Recognition of a GLPGLI family protein by an antibody Fv

An arginine in a loop of this bacterial GLPGLI family protein is the signature of its binding site. The starting antibody meets it with paired glutamates, an aromatic ring and a stretch of backbone.

Target sequence: MSRKKTFDDGSYVEWVDRETLKYTSGDFSVLVWVDFEPGLFSGGRIIKASSIKNWDAKPAGSPATIDEDIKQDIINKIQQYYKSFKKKYRVEKSSD

Starting Fv: VH: EVQLQESGAELMKPGASVKISCKATGYTFTRSFMEWIKQRPGHSLEWIGEIKTSKGSAYYNEKVKGKVTFTADASSNTAYMQLSSLTSEDSAVYYCARNNLVMDYWGQGTTLTVSS VL: DIELTQSPATLSVTPGDSVSLSCRASQSIFDFLHWYQQKSHESPRLLIKYASELDSGIPSRFSGSGSGTDFTLSINSVETEDFGVYFCQQSQDDPYTFGGGTKLDIK

Computed backbone of the complex, before any changes:
Amino acid sequence: MSRKKTFDDGSYVEWVDRETLKYTSGDFSVLVWVDFEPGLFSGGRIIKASSIKNWDAKPAGSPATIDEDIKQDIINKIQQYYKSFKKKYRVEKSSD
Amino acid sequence: EVQLQESGAELMKPGASVKISCKATGYTFTRSFMEWIKQRPGHSLEWIGEIKTSKGSAYYNEKVKGKVTFTADASSNTAYMQLSSLTSEDSAVYYCARNNLVMDYWGQGTTLTVSS
Amino acid sequence: DIELTQSPATLSVTPGDSVSLSCRASQSIFDFLHWYQQKSHESPRLLIKYASELDSGIPSRFSGSGSGTDFTLSINSVETEDFGVYFCQQSQDDPYTFGGGTKLDIK
Repeated sequence: MSRKKTFDDGSYVEWVDRETLKYTSGDFSVLVWVDFEPGLFSGGRIIKASSIKNWDAKPAGSPATIDEDIKQDIINKIQQYYKSFKKKYRVEKSSD
Repeated sequence: EVQLQESGAELMKPGASVKISCKATGYTFTRSFMEWIKQRPGHSLEWIGEIKTSKGSAYYNEKVKGKVTFTADASSNTAYMQLSSLTSEDSAVYYCARNNLVMDYWGQGTTLTVSS
Repeated sequence: DIELTQSPATLSVTPGDSVSLSCRASQSIFDFLHWYQQKSHESPRLLIKYASELDSGIPSRFSGSGSGTDFTLSINSVETEDFGVYFCQQSQDDPYTFGGGTKLDIK
């Protein structure tokens, strides 16, 4: 189903609205922005890596900060989603 | 309770311009896209384009390039479509539709008649 | 542009019949296909999203199936309120496009 994609480790992404994905792994979740910028490139979607900072939901007592390895894993999973549906995208760069 | 209220029917002369409005209630206007759709009598639906209401950035079907301009006013929760250089081919019903993921709520339609 | 071809153009049935409406895409659109109903003098109404997901409040006699290029809208036991035109629409790529419609008429 293109609205929700489950990965091998049981984590999944699902669309909340046109520009918001929700990544869920167990009791942790984070909202990830995917900007739609029609002027940048045709059909352009920009995965906003900078929106992946802190868990929006987590178990009590768990650290809120998403470490860099987990952040990169989330970004890779979203890229896998886009590639599997042949949709155009790029990942936000520090120079954006 | 999501509701999109479009402006009333328009009777226009060829060569004129017209601006159709779509007022949104019942949801957060700036968290969505507004789609515009054309339907000529006896024809299917044609996607004109969309506007990102938070930024005012718009994307148009190439077939209507230069004919159509979208704007949005967050303070009044209203999206607008302006059609220029009207011809009889522009006679149609025009719908606005909210797109949070799919076009789930539609306006009642604005009938535009262009006659000489 | 991705073309959507709907067939048949018109389908005449008696209330209580079950029917299937076809929508075919010119290239794979995965499941990025949505179905709308338009009754006379009304706005389109979303029925099915993402090929098979019923929208809230839509009767369970409606169902959708398919992926890739071939899609079907099924109505189990047509009711008099179901007569109208049915459109498919793809959101895989810009521009969004609609099929030509299938008119469901009373026989």

Every structure here is a model, and every verdict on binding is a prediction drawn from the modeled interface rather than a measurement. Heavy- and light-chain residues carry the prefixes H: and L:, target residues have none, and numbering runs sequentially along each chain.

The arginine is R18. The heavy chain binds it through salt bridges from H:E35 and H:E50, and also reaches acidic D17, E19 and E37. The light chain covers S2 and R3 at the N-terminus, along with F85, K86 and K87, where a helix runs into a loop. Each mutant is compared with its parent, the best design up to that point.

The first mutant combines H:N99->T with L:F32->N. In CDR-H3, H:N99 lies against R18, while L:F32 in CDR-L1 touches S2, F85 and K87. Predicted binding is greatly reduced, and the model cannot place the mutant reliably. Losing a ring that spans both light-chain patches could explain this, but the swaps cannot be judged separately.

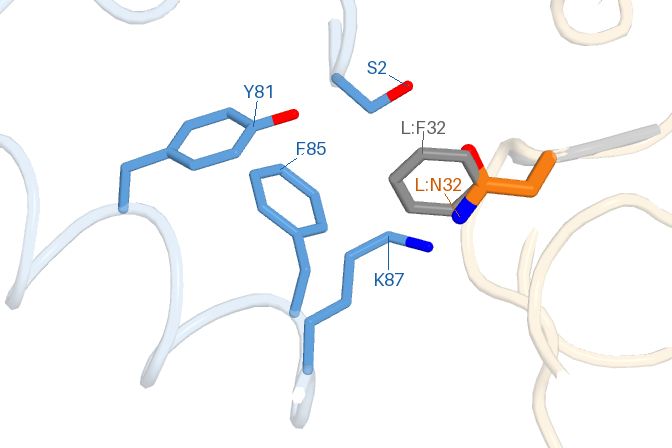
L:F32->N, overlaid on the parent's pose, is shown near S2, F85 and K87, with the old side chain gray, the new one orange and target residues blue. In every panel, a dashed line is a polar contact in that particular model; the description keeps to bonds found in a majority of the models.

The swap L:F30->S changes a CDR-L1 ring that rests on F85 and K86. The result is a large reduction in predicted binding. Serine still touches F85 but misses K86, and nearby L:F32 loses K87. New salt bridges from H:K52 and H:K55 to D35 do not compensate, which suggests that the end of the helix needs broad nonpolar cover.

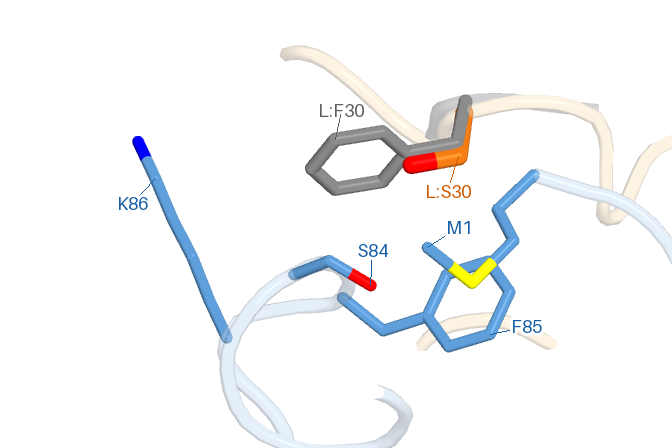
L:F30->S is shown beside S84, F85 and K86.

In CDR-L2, L:E53 forms a salt bridge with R3, and the next mutant carries L:E53->P. Predicted binding is sharply reduced. No dependable pose emerges, so the cause is uncertain: proline removes the charge that complements R3 and may also distort the loop.

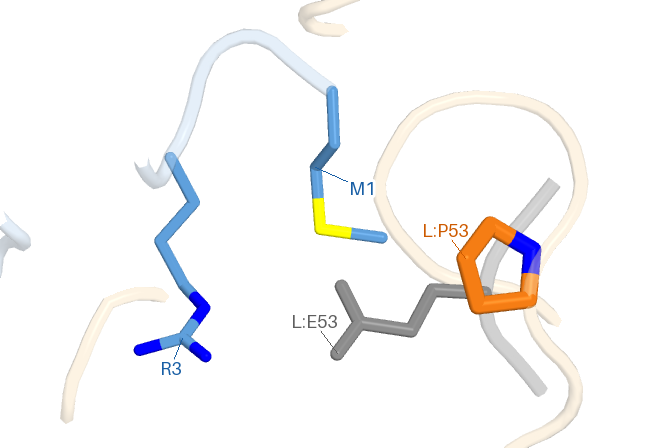
L:E53->P is shown with M1 and R3.

L:D31->L and L:Y50->K both face the N-terminus. The aspartate hydrogen-bonds to S2, including its backbone, and the tyrosine lies along R3. Together the swaps leave predicted binding much reduced, with no trustworthy model of the complex. Leucine's side chain cannot hydrogen-bond, and lysine would bring positive charge near R3; either or both could be responsible.

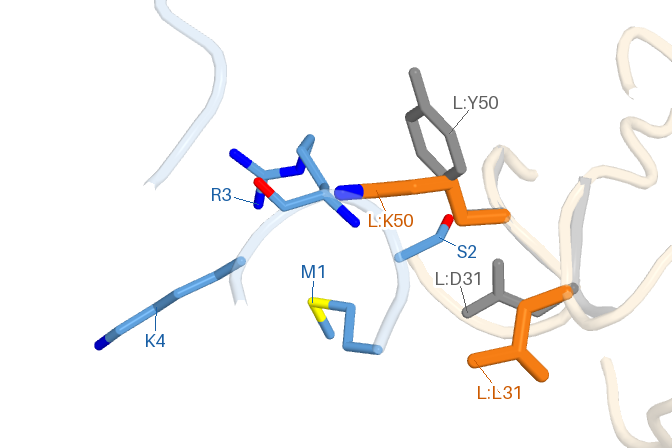
L:D31->L and L:Y50->K, overlaid on the parent's pose, are shown near M1, S2, R3 and K4.

A single swap, L:Y50->N, replaces the CDR-L2 ring against R3 with a small amide. Here predicted binding is heavily reduced. Asparagine only grazes S2 and R3, apparently too short to engage either, and a new hydrogen bond from L:Y96 to R18 does not offset the loss.

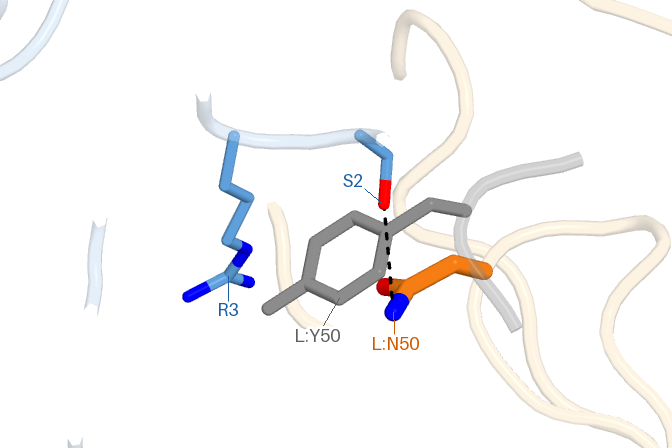
L:Y50->N is shown with S2 and R3.

H:Y59->F removes the hydroxyl from a CDR-H2 ring that sits against P38. Predicted binding is improved, and this mutant becomes the parent. Phenylalanine keeps the same contact, so the contacts alone do not explain the gain. Possibly a purely nonpolar ring is easier to bury beside proline.

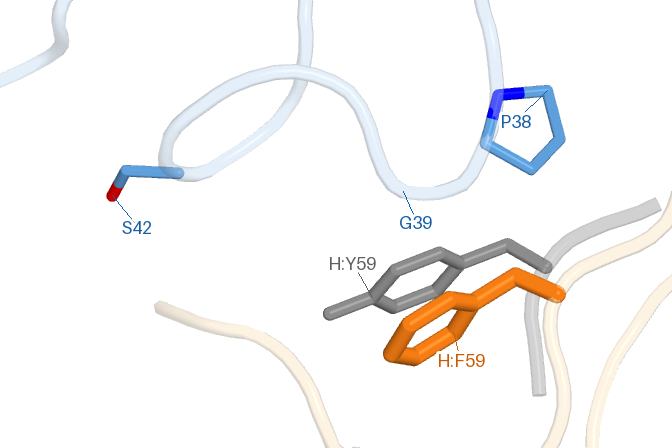
H:Y59->F is shown near P38, G39 and S42.

The next mutant pairs H:F59->Y, at the P38 contact, with L:S91->I, at a CDR-L3 residue that just brushes K87. Predicted binding is essentially unchanged, and the parent stays. Tyrosine still meets P38, isoleucine remains marginal to K87, and R18 trades a hydrogen bond with H:N99 for one with L:Y96. Isoleucine may offset the returning hydroxyl, though no direct contact shows how.

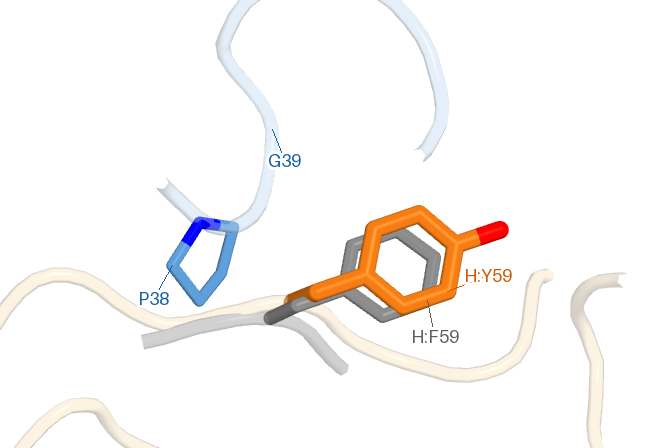
H:F59->Y is shown with P38 and G39.

H:N100->Q and L:F30->W each enlarge a side chain. H:N100 makes a backbone-to-backbone hydrogen bond with R18, and L:F30 covers F85 and K86. The pair brings a steep reduction in predicted binding. Glutamine preserves the backbone bond, while tryptophan keeps F85 but exchanges K86 for M1. L:D31 loses the S2 backbone, L:F32 loses K87, and H:N99 loses its hydrogen bond to R18. The larger ring may displace CDR-L1, although glutamine could share the blame.

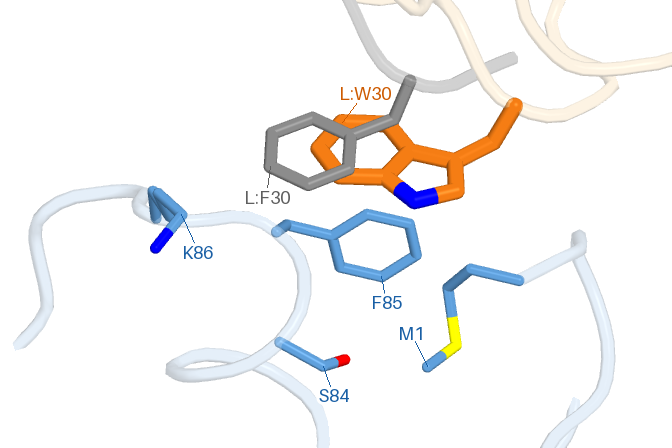
L:F30->W is shown among M1, S84, F85 and K86.

H:K52->N alters a CDR-H2 lysine that, in this parent, forms salt bridges with E19 and D35 and hydrogen-bonds to the F36 backbone. Predicted binding is reduced. Asparagine scarcely reaches E19, and although H:K55 picks up both acidic partners, the H:N99 hydrogen bond to R18 disappears. This acidic patch seems to need the length and charge of lysine.

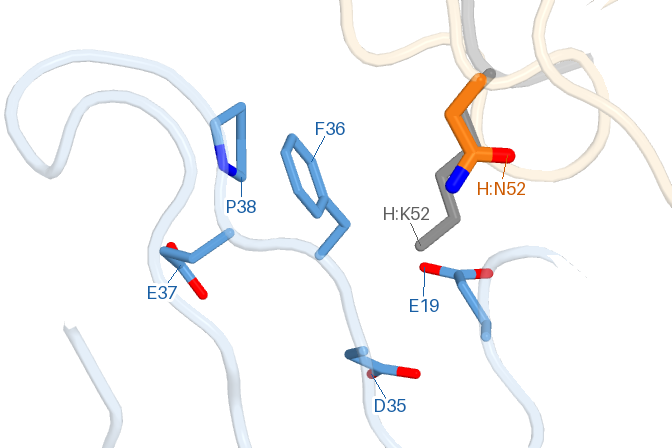
H:K52->N is shown with E19, D35, F36, E37 and P38.

H:R31->K and H:N100->P are made together. The CDR-H1 arginine forms a salt bridge with D17, and the asparagine supplies the backbone bond to R18. This combination gives improved predicted binding, and both swaps pass into the new parent. Lysine finds no lasting partner, and H:N99 gives up its hydrogen bond to R18, so the gain is not a matter of added bonds. Proline keeps the backbone bond, necessarily through its carbonyl, and may hold CDR-H3 in a suitable shape, but neither swap is tested alone.

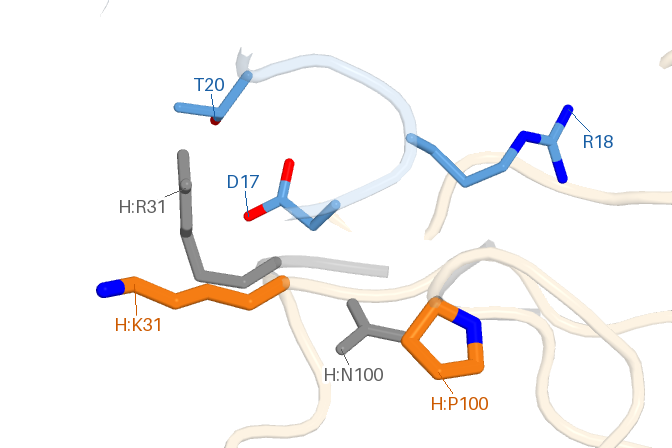
H:N100->P and H:R31->K are shown near D17, R18 and T20.

H:F59->Y is now combined with L:Q92->D. The phenylalanine here touches F36, E37 and P38, and the CDR-L3 glutamine hydrogen-bonds to the F85 backbone while its own backbone bonds to K87. Predicted binding is reduced relative to the parent. Tyrosine shifts to P38 and G39. Aspartate keeps the K87 bond and adds a salt bridge there, but loses F85. The new charge pair seems not to repay the lost contacts, though the cost cannot be divided between the swaps.

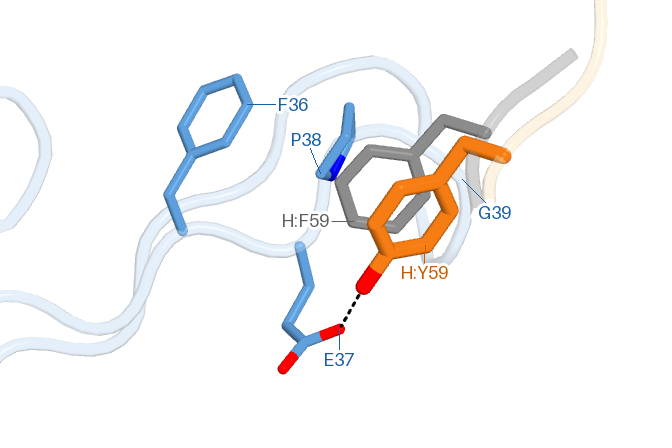
H:F59->Y is shown beside F36, E37, P38 and G39.

The CDR-H1 ring changed by H:F33->L lies against R18, E19 and F36. A reduction in predicted binding follows. Leucine retains R18 and F36 and trades E19 for P38, but H:E35 and H:E50 both lose their salt bridges to R18. The flat ring probably helps position the arginine for those glutamates, a job a branched side chain does less well.

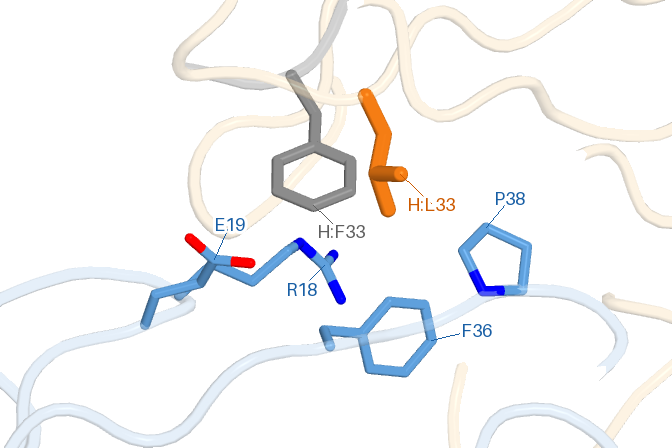
H:F33->L is shown with R18, E19, F36 and P38.

H:S57->R puts a long cation at a CDR-H2 position with no persistent contact. Predicted binding is reduced. Yet arginine forms salt bridges with D35 and E37, hydrogen-bonds to the F36 backbone and touches P38, while L:E53 loses some contact with R3. The local contacts do not explain the outcome; perhaps arginine competes with H:K52 and H:K55 for the same acidic patch.

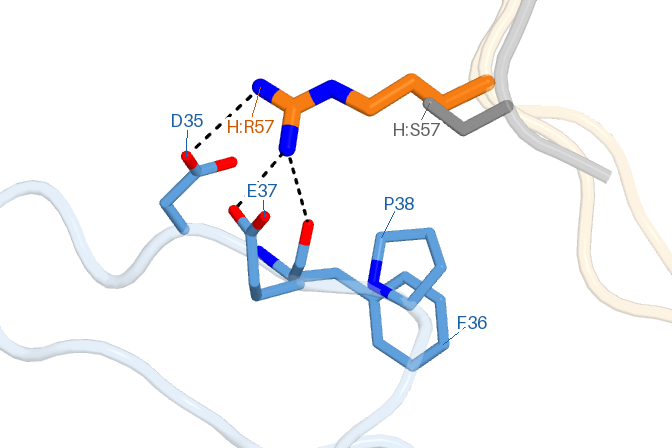
H:S57->R is shown near D35, F36, E37 and P38.

With L:D31->S, a small hydroxyl replaces the carboxylate that hydrogen-bonds to S2. This mutant shows reduced predicted binding. Serine makes only a glancing contact, L:F32 loses S2, and L:E53 lies less closely against R3. Aspartate appears to anchor the N-terminus for its neighbors.

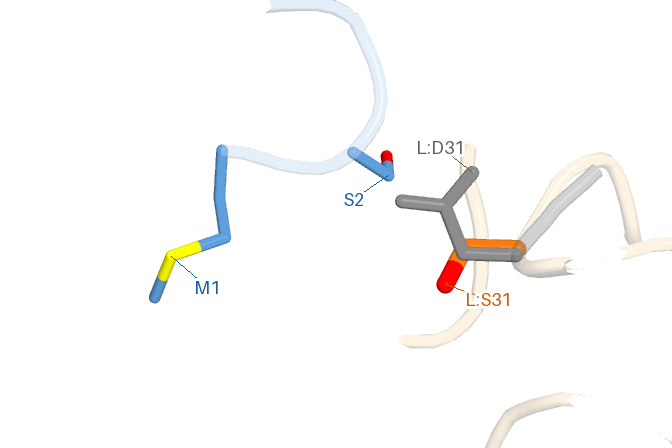
L:D31->S is shown with M1 and S2.

The same L:D31->S swap, at the S2 anchor, is joined by H:P100->D, at the backbone bond to R18. Predicted binding is greatly reduced. Serine bonds to S2 through its backbone, and the new aspartate keeps the R18 bond but sits close to D17. Since the serine alone costs less, the extra penalty probably comes from repulsion by D17, loss of proline's rigidity, or both.

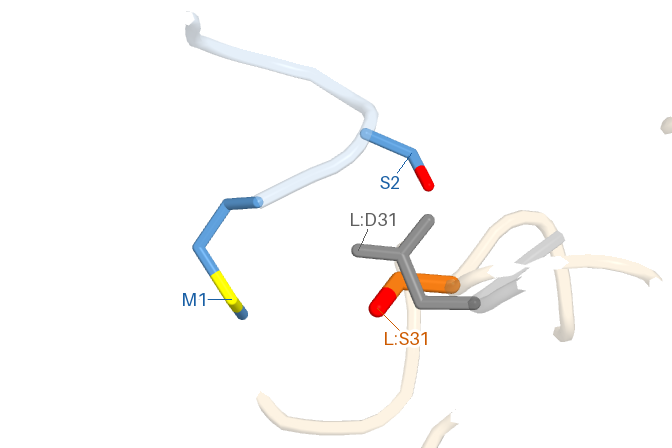
L:D31->S is shown in the double mutant beside M1 and S2.

L:F30->T puts a small, branched residue in place of the ring on F85 and K86. The reduction in predicted binding is large. Like serine, threonine keeps F85 and loses K86, and L:E53 also loses some contact with R3. Every replacement tried here, small or large, misses K86, suggesting that phenylalanine's particular shape matters.

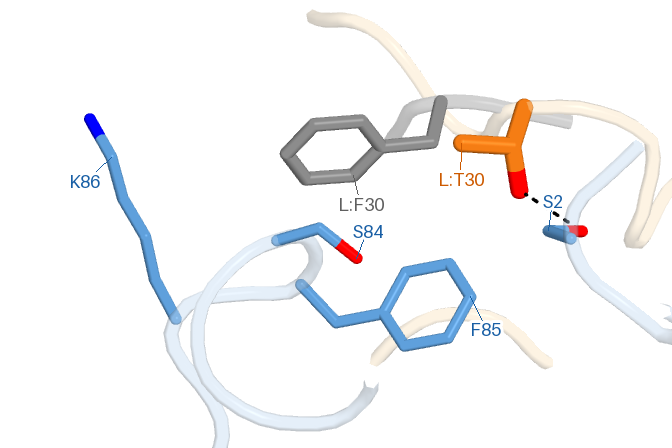
L:F30->T is shown near S2, S84, F85 and K86.

L:Y50->Q exchanges the ring along R3 for a flexible amide. Predicted binding is improved, and the swap is kept. Glutamine maintains the R3 contact and adds a hydrogen bond to S2, although H:K52 loses the F36 backbone and H:N99 moves off R18. One methylene longer than asparagine, which was tried in an earlier parent, it seems to have the reach to engage both N-terminal residues.

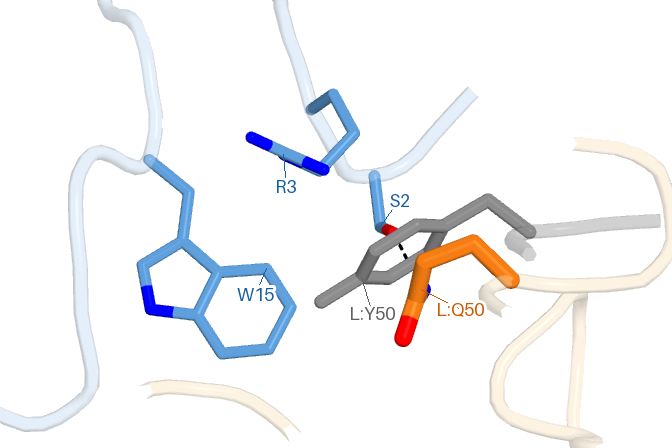
L:Y50->Q is shown with S2, R3 and W15.

This mutant is the best design overall. It carries H:R31->K, H:Y59->F, H:N100->P and L:Y50->Q, its interface is modeled with confidence, and its predicted binding is greatly improved over the start.

Final Fv: VH: EVQLQESGAELMKPGASVKISCKATGYTFTKSFMEWIKQRPGHSLEWIGEIKTSKGSAFYNEKVKGKVTFTADASSNTAYMQLSSLTSEDSAVYYCARNPLVMDYWGQGTTLTVSS VL: DIELTQSPATLSVTPGDSVSLSCRASQSIFDFLHWYQQKSHESPRLLIKQASELDSGIPSRFSGSGSGTDFTLSINSVETEDFGVYFCQQSQDDPYTFGGGTKLDIK

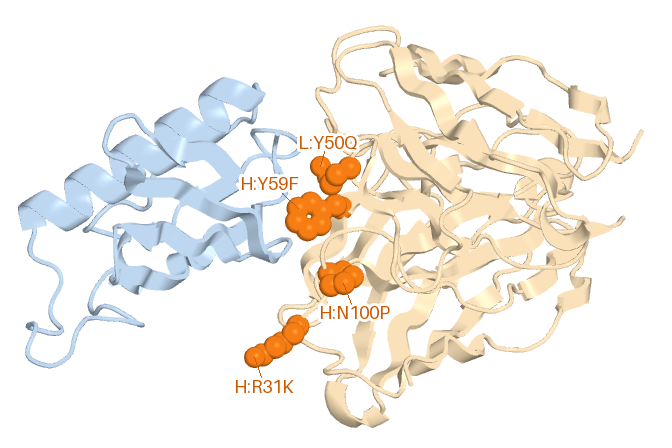
The whole final complex is shown with the target pale blue, the binder pale orange and the side chains that differ from the start as orange spheres.

For this target, the predictions favor enclosing R18 with acidic H:E35 and H:E50, aromatic H:F33 and a backbone hydrogen bond from H:100, where proline fits. Alongside, nonpolar H:L101 covers W15 and D17. The acidic patch around E19 and D35 suits lysines at H:52 and H:55, and P38 suits phenylalanine at H:59.

On the light-chain side, they favor phenylalanines at L:30 and L:32 over F85, K86 and K87, with L:Q92 bonding to the F85 backbone. The N-terminus is best served by aspartate at L:31 and glutamine at L:50 for S2, and glutamate at L:53 for R3.

The models argue against shrinking L:F30 or H:F33, short side chains at L:50 or H:52, proline at L:53, negative charge beside D17, and an extra arginine at H:57. They favor a well-fitted shape and an intact network of contacts over simply adding salt bridges.